Researcher: The target is bacterial uridine phosphorylase: MSEEYRYLKTMPHFVRAGVPLLTGFKRDRIAPYVVLAVKDPLVVGDGAEEDSLAAALDNGEVAARTGLFTTVTGTYEGAPVSIVSGGSGSPEAELALMDLFNFTDCTTVIRIGGCGAWSPKVGVGDIVISSGAVRDEGMTKAHVRAEYPAVADWQVVSAMKEAADQVGHPYHIGITRSGDSEYCGWGKPGPGGYLQEDHKQIIDYWSRAGVLNTDREAAAILTLCSLYGRRGGAVCSVGDNVVTGELHKSGSGQTAAITVGLSALARLFREDADA
The starting design is a 73-residue minibinder: KTYDTADEFFEWLGEDDPGIVYAASDQFSTYIKPFYPLDEEIEVVSEDGGEEHTVSTTIGEVSDAFDSFAARH

Computed backbone of the complex, before any changes:
Amino acid sequence: MSEEYRYLKTMPHFVRAGVPLLTGFKRDRIAPYVVLAVKDPLVVGDGAEEDSLAAALDNGEVAARTGLFTTVTGTYEGAPVSIVSGGSGSPEAELALMDLFNFTDCTTVIRIGGCGAWSPKVGVGDIVISSGAVRDEGMTKAHVRAEYPAVADWQVVSAMKEAADQVGHPYHIGITRSGDSEYCGWGKPGPGGYLQEDHKQIIDYWSRAGVLNTDREAAAILTLCSLYGRRGGAVCSVGDNVVTGELHKSGSGQTAAITVGLSALARLFREDADA
Amino acid sequence: KTYDTADEFFEWLGEDDPGIVYAASDQFSTYIKPFYPLDEEIEVVSEDGGEEHTVSTTIGEVSDAFDSFAARH
Repeated sequence: MSEEYRYLKTMPHFVRAGVPLLTGFKRDRIAPYVVLAVKDPLVVGDGAEEDSLAAALDNGEVAARTGLFTTVTGTYEGAPVSIVSGGSGSPEAELALMDLFNFTDCTTVIRIGGCGAWSPKVGVGDIVISSGAVRDEGMTKAHVRAEYPAVADWQVVSAMKEAADQVGHPYHIGITRSGDSEYCGWGKPGPGGYLQEDHKQIIDYWSRAGVLNTDREAAAILTLCSLYGRRGGAVCSVGDNVVTGELHKSGSGQTAAITVGLSALARLFREDADA
Repeated sequence: KTYDTADEFFEWLGEDDPGIVYAASDQFSTYIKPFYPLDEEIEVVSEDGGEEHTVSTTIGEVSDAFDSFAARH
């Protein structure tokens, strides 16, 4: 086999003292429990503190800062947690995930973020816990065939459900569709009004198949965590519902998603310590 | 295996397939080089059959090595 296949050399890593320059992840500064957040308003922007994952941590300190990612590590209800902020979409989520898997002791990765609802059952301001994801994005297909399911870890889903019950905020558990496009991939015209007939059917197709919501990263996290032996999950706050026409309200659901996601990691931490 | 220069490392890396060097160059130029001083000391690490291959170098020397590789290949 090796004599027939000659491309076994790995993509190089650019490191400094064992720390990858792409993400800056130091093994002793990255928690086993990690949140991937596309944008934390206090880490990568100037948004509201109540919408910030980093602000929710006790003793949060910047653990890494690179061109694409900023990471804050602290604790939540006694559990060590790192918030990785940056990397929008599946290809950039891949960059964070590969460095987590290659350079840290990460065991659990969840997404906490925003989404749009594609089900009439889901209200704006609700949260959605992903039990699985439709891999309607390109990156995961490079790692494993399209038939491979994007499945959340059952312990993560269970912990998120328990946390959501304690919070008392409206929530749903079900299938998320992850896509790449902000345009044609969910039926929005491109420049010059470009839109094909099958683009017009995307939302209805998945809504009728029972999909609850859409995002751009859940399938990446669920698929790669499963493939590389880590626990994956996602919880997102609903900003709009294209099926009902309900538009988002500022601040709606985001605090609940943050609390549910972080409390779930704290529950997993306590369970892992008792094992 | 430790190499003396970034040029030697990338000649090794790309000896059977230059494409891996071009892919590394794209990632480096996009996500790394713009964010570090040229004199930043780094290592470049790859594996072949579980054997680690490394070079100690700088951001600037890696950038120059990619340019030199492209000129030769």
How does it sit?

Modeller: Its first strand pairs with the target's backbone at Thr10, His13 and Val15. Its second helix covers target Met11, Pro12, Phe14, Leu21 and Leu22, and its loops form salt bridges to target Lys9 and Arg16. All structures and binding effects here are computed, not measured.

Researcher: Binder Ile32, in the second helix, rests on target Phe14 and Leu21. Is Ile32Asp worth it?

Modeller: Probably not; binding is predicted to fall sharply. No reliable pose emerges, plausibly because burying a charge against hydrophobic residues is costly.

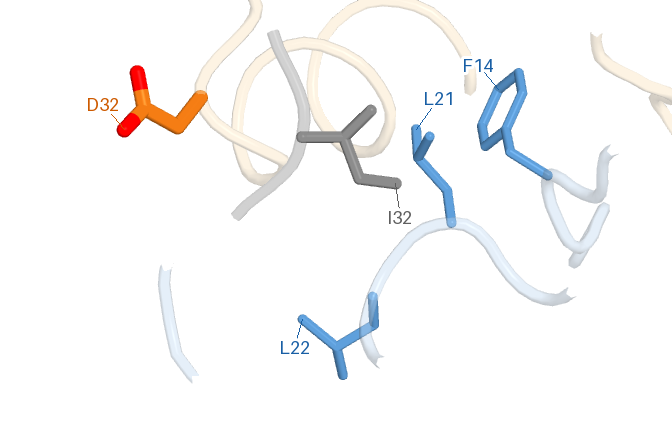
Ile32Asp is shown with target Phe14, Leu21 and Leu22, the old side chain gray, the new orange and target residues blue. Only one of the repeated predictions is pictured each time, with dashes for its possible hydrogen bonds; the description keeps to bonds found in a majority of the models.

Researcher: Phe28, on that helix, touches target Phe14. Characterise the outcome of Phe28Leu.

Modeller: Impaired binding is predicted. Leucine still meets Phe14, as binder Ile42 now does, but probably covers it less well than an aromatic ring.

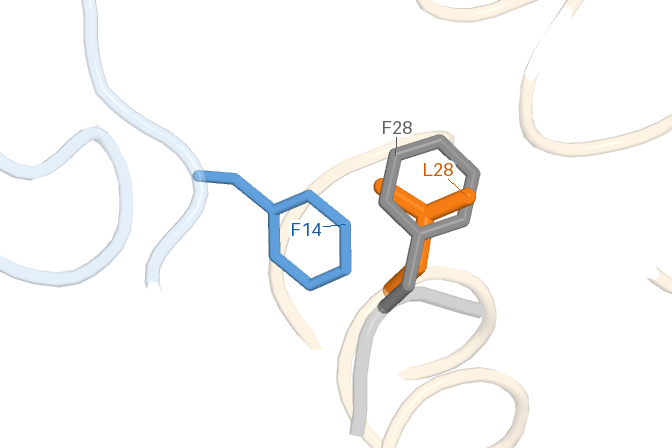
Phe28Leu is shown with target Phe14.

Researcher: Binder Val45 pairs backbones with target His13. Assess whether Val45Ile damages binding.

Modeller: It shouldn't; predicted binding is stable. The pairing persists, and an added contact with target Val15 brings no evident benefit. The starting design remains the incumbent.

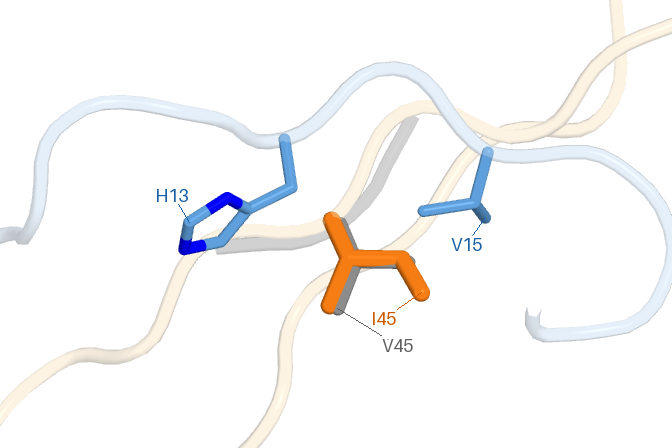
Val45Ile is shown with target His13 and Val15.

Researcher: Next along the strand, Ser46 hydrogen-bonds to target Thr10 and touches Pro12. Is Ser46Ala worthwhile?

Modeller: Not for binding; no change is expected, so serine stays. Alanine keeps the Pro12 contact without the hydrogen bonds, suggesting they contribute little.

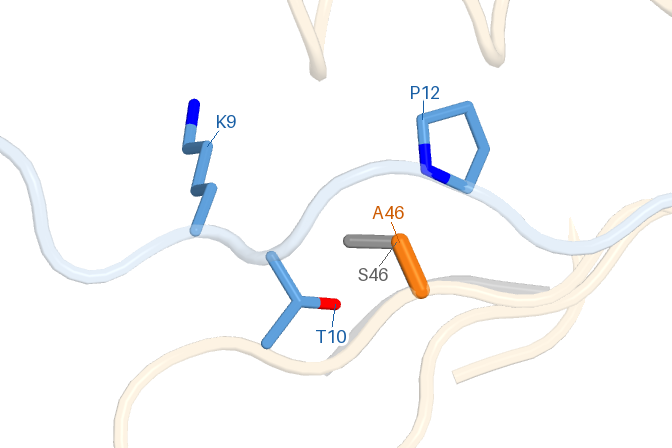
Ser46Ala is shown with target Lys9, Thr10 and Pro12.

Researcher: His53, on the binder's second strand, has no lasting target contact. How would you characterise His53Phe?

Modeller: Improved binding is predicted, making this candidate the incumbent. Phenylalanine has no lasting contact either, so the interface doesn't explain the gain.

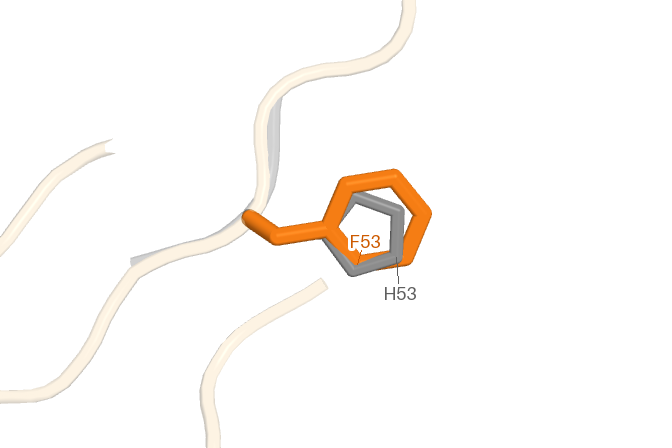
His53Phe is shown, with no target residue near enough to draw.

Researcher: Binder loop residue Asp16 grazes target Arg6 and Tyr7. Does Asp16Gln damage binding?

Modeller: It does in the prediction. Glutamine grazes the same pair, so the cause may be the loss of negative charge near a basic stretch of the target.

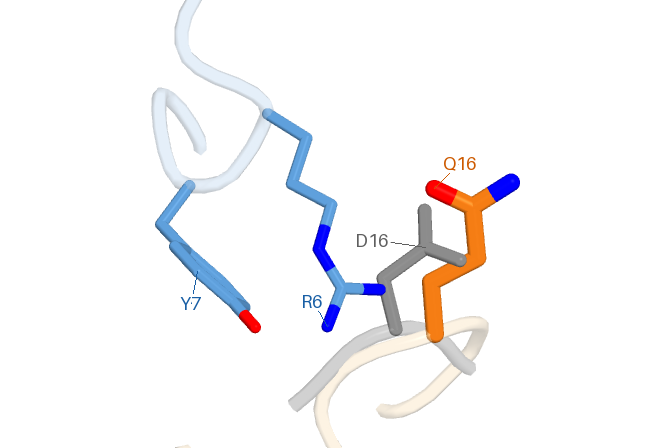
Asp16Gln is shown with target Arg6 and Tyr7.

Researcher: Back to binder Ser46 and its hydrogen bonds with target Thr10. Is Ser46Gln worth making?

Modeller: Probably not; a large drop is predicted. Glutamine touches target Lys9 and Thr10 and bonds to the latter's backbone, while binder Ile20 also reaches Thr10. But binder Glu47 loses its backbone bonds to Thr10, and Asp48 leaves Lys9. The longer side chain seems to pry the strand's end away.

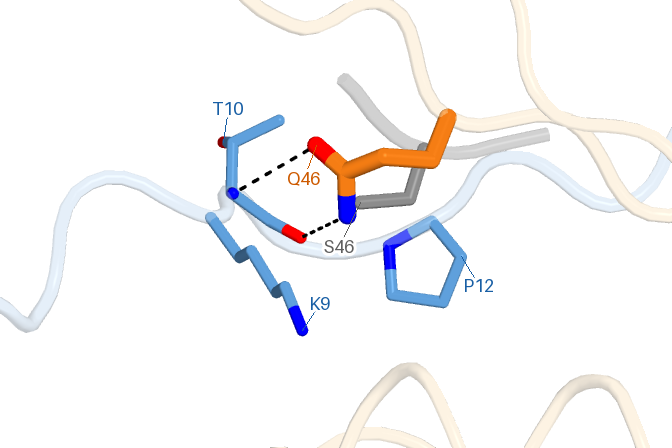
Ser46Gln is shown with target Lys9, Thr10 and Pro12.

Researcher: Glu41, on the same binder strand, only brushes target Arg16. Characterise Glu41Asp.

Modeller: Weaker binding is expected. Aspartate keeps the charge and the faint contact; its shorter reach may matter, but the contacts don't establish that.

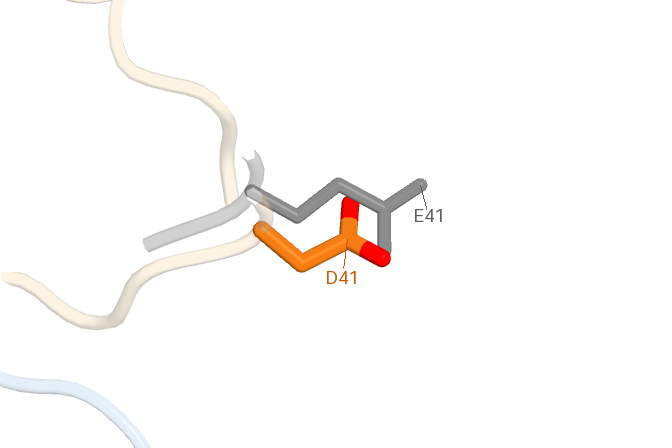
Glu41Asp is shown, with no target residue near enough to draw.

Researcher: Assess whether Ser46Asn does harm, given the binder serine's bonds to target Thr10.

Modeller: It does; modelled binding suffers badly. Yet asparagine keeps those bonds and touches target Pro12. With alanine tolerated and both amides heavily penalised, small size probably matters more here than hydrogen bonding.

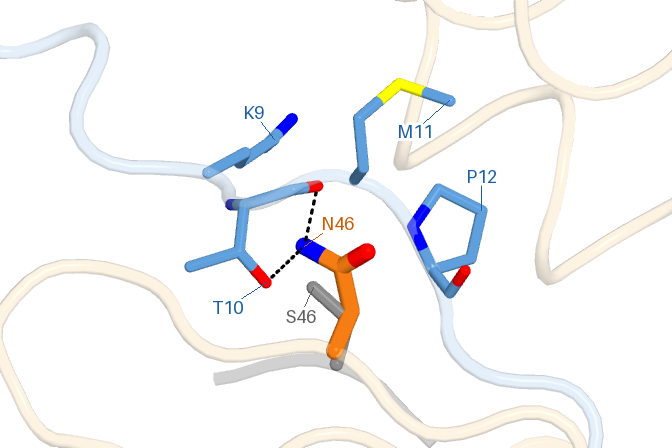
Ser46Asn is shown with target Lys9, Thr10, Met11 and Pro12.

Researcher: Leu13, in the binder's first helix, lies against target Lys9 and Pro12, and loop residue Glu15 forms a salt bridge with that lysine. Are Leu13Gln and Glu15Arg worth it together?

Modeller: Probably not; predicted binding falls. Glutamine keeps Pro12 and bonds to target Thr10's backbone, while arginine hardly meets Lys9. Replacing a salt bridge with like charges could explain it, but neither swap is isolated.

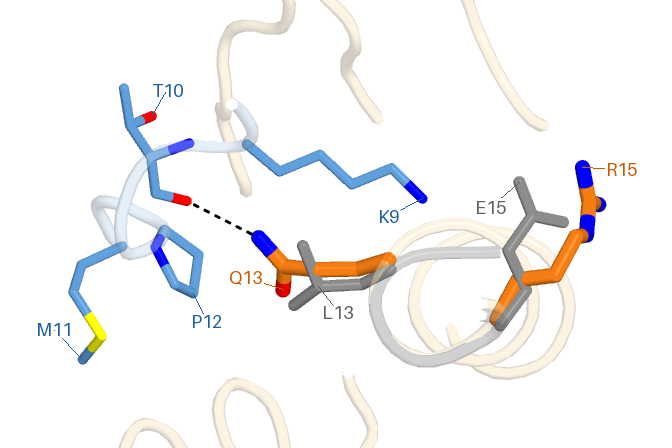
Leu13Gln and Glu15Arg are shown with target Lys9, Thr10, Met11 and Pro12.

Researcher: Val44, on the binder's first strand, sits against target Phe14. Characterise Val44Leu.

Modeller: Severely impaired binding is predicted. Leucine still touches Phe14, and binder Phe9 gains contact with target Pro12. Perhaps the space suits only a compact residue, and valine's beta branching also favors a strand.

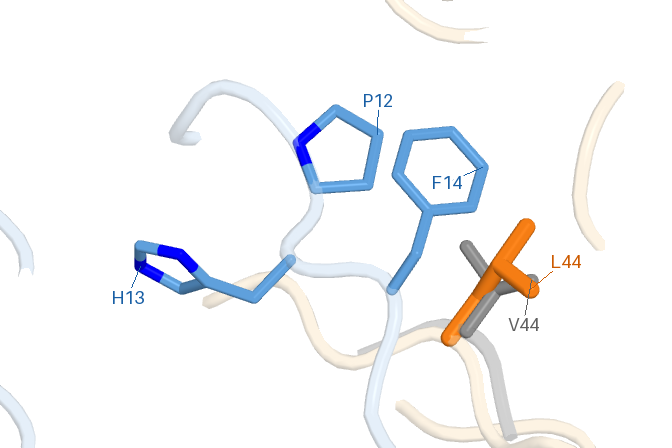
Val44Leu is shown with target Pro12, His13 and Phe14.

Researcher: Gln27, in the binder's second helix, skims target Pro12, Phe14 and Leu95; Ser63, in the third, has no persistent contact. Do Gln27Phe and Ser63Asp together damage binding?

Modeller: They don't; predicted binding improves, and this candidate becomes the incumbent. Phe27 settles against target Phe14 and Leu22, binder Ile32 also reaches Leu22, and Asp63 finds no steady partner. Fuller coverage of the hydrophobic patch is a plausible reason, though the credit belongs to the pair.

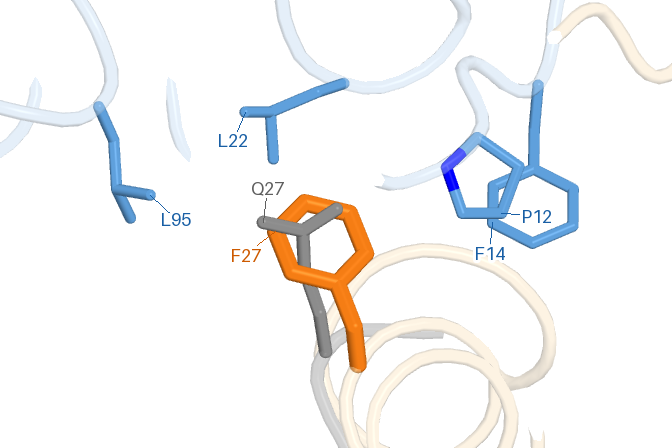
Gln27Phe is shown with target Pro12, Phe14, Leu22 and Leu95.

Researcher: Binder Glu47 holds target Thr10 through backbone hydrogen bonds. Is Glu47Lys worth it?

Modeller: Not for binding; no change is expected, and the incumbent stands. Lysine keeps those bonds, which presumably depend little on side-chain charge.

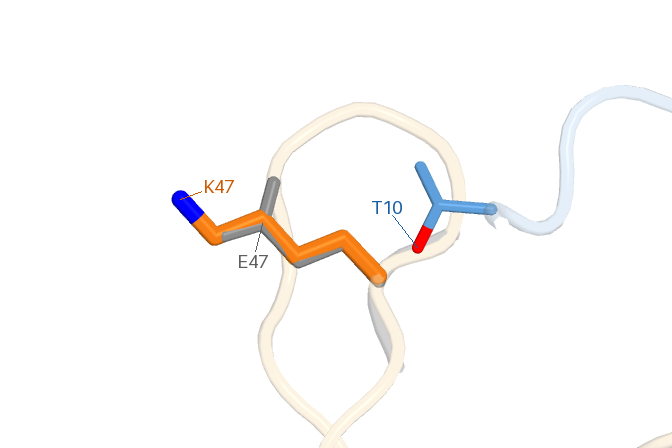
Glu47Lys is shown with target Thr10.

Researcher: Pro37, in a binder loop, makes no sustained target contact. Characterise Pro37Glu.

Modeller: Stronger binding is predicted, so the swap joins the incumbent. Glutamate makes no sustained contact itself, but binder Phe27 gains target Leu95, binder Ile42 gains target Phe14, and binder Glu41's backbone bonds to target Arg16. Removing proline may let the loop and its neighbours settle closer.

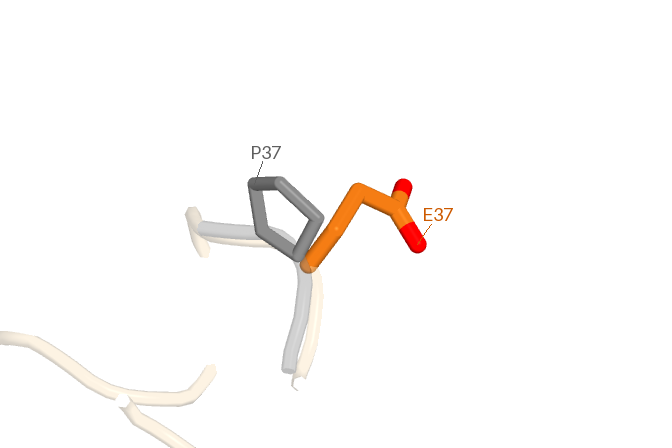
Pro37Glu is shown, with no target residue near enough to draw.

Researcher: Ile20, in the binder's second helix, leans on target Lys9 and Met11. Assess whether Ile20Leu hurts.

Modeller: It doesn't; computed binding is stable, and isoleucine stays. Leucine keeps both contacts and seems an equivalent filler. Binder Phe27 gains target Met11, while binder Ile42 and Glu43 lose their packing against target Phe14 and Val15, respectively.

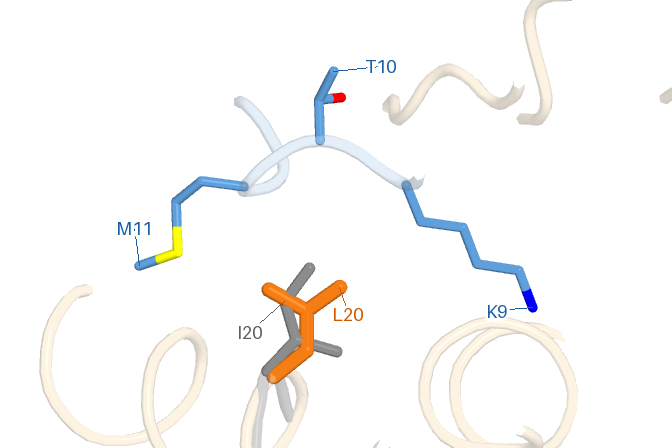
Ile20Leu is shown with target Lys9, Thr10 and Met11.

Researcher: In this incumbent, Asp16 lightly touches target Arg6, Tyr7 and Lys9. Is Asp16Gln worth it here?

Modeller: Probably not; a steep fall is predicted. Glutamine gains a hydrogen bond to Lys9, but that apparently cannot replace the negative charge, consistent with the earlier loss.

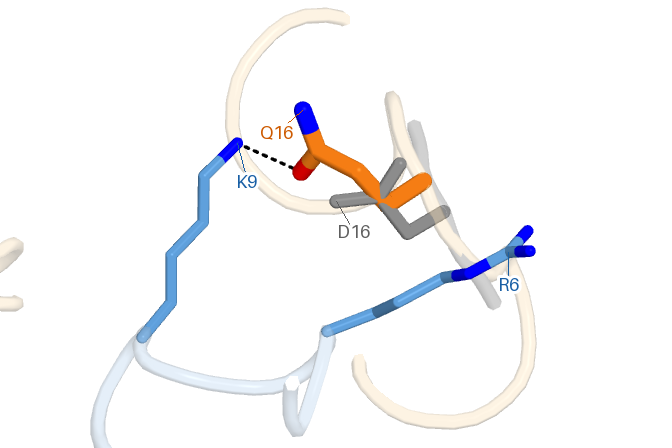
Asp16Gln is shown with target Arg6 and Lys9.

Researcher: Which design comes out best?

Modeller: The one carrying His53Phe, Gln27Phe, Ser63Asp and Pro37Glu. It is predicted to bind far better than the start, with a confidently modelled interface.
Its sequence is: KTYDTADEFFEWLGEDDPGIVYAASDFFSTYIKPFYELDEEIEVVSEDGGEEFTVSTTIGEVDDAFDSFAARH

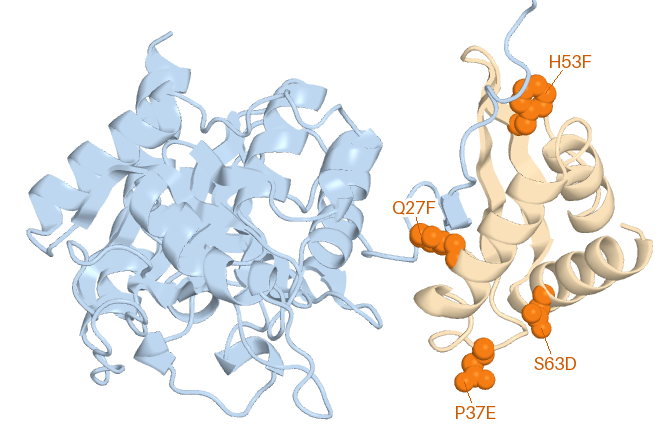
The final complex is shown with the target pale blue, the binder pale orange and the changed side chains as orange spheres.

Researcher: What does this target want from a binder?

Modeller: The predictions favor hydrophobic cover over target Phe14, Leu21, Leu22 and Leu95. On the binder, that means a nonpolar residue at 32, phenylalanine over leucine at 28, and Phe27, assessed only alongside Asp63. They also favor a strand paired with target Thr10, His13 and Val15, with compact valine at binder position 44 and serine or alanine at 46; positions 45 and 47 appear more forgiving.

Near target Arg6 and Lys9, they favor acidic binder residues: Asp16, and possibly Glu15. Binder Glu41 is preferred to aspartate, and Phe53 and Glu37 help without steady contacts of their own. They argue against burying charge at 32, adding bulk at 44 or 46, and neutralising 16, even where a swap brings a new contact.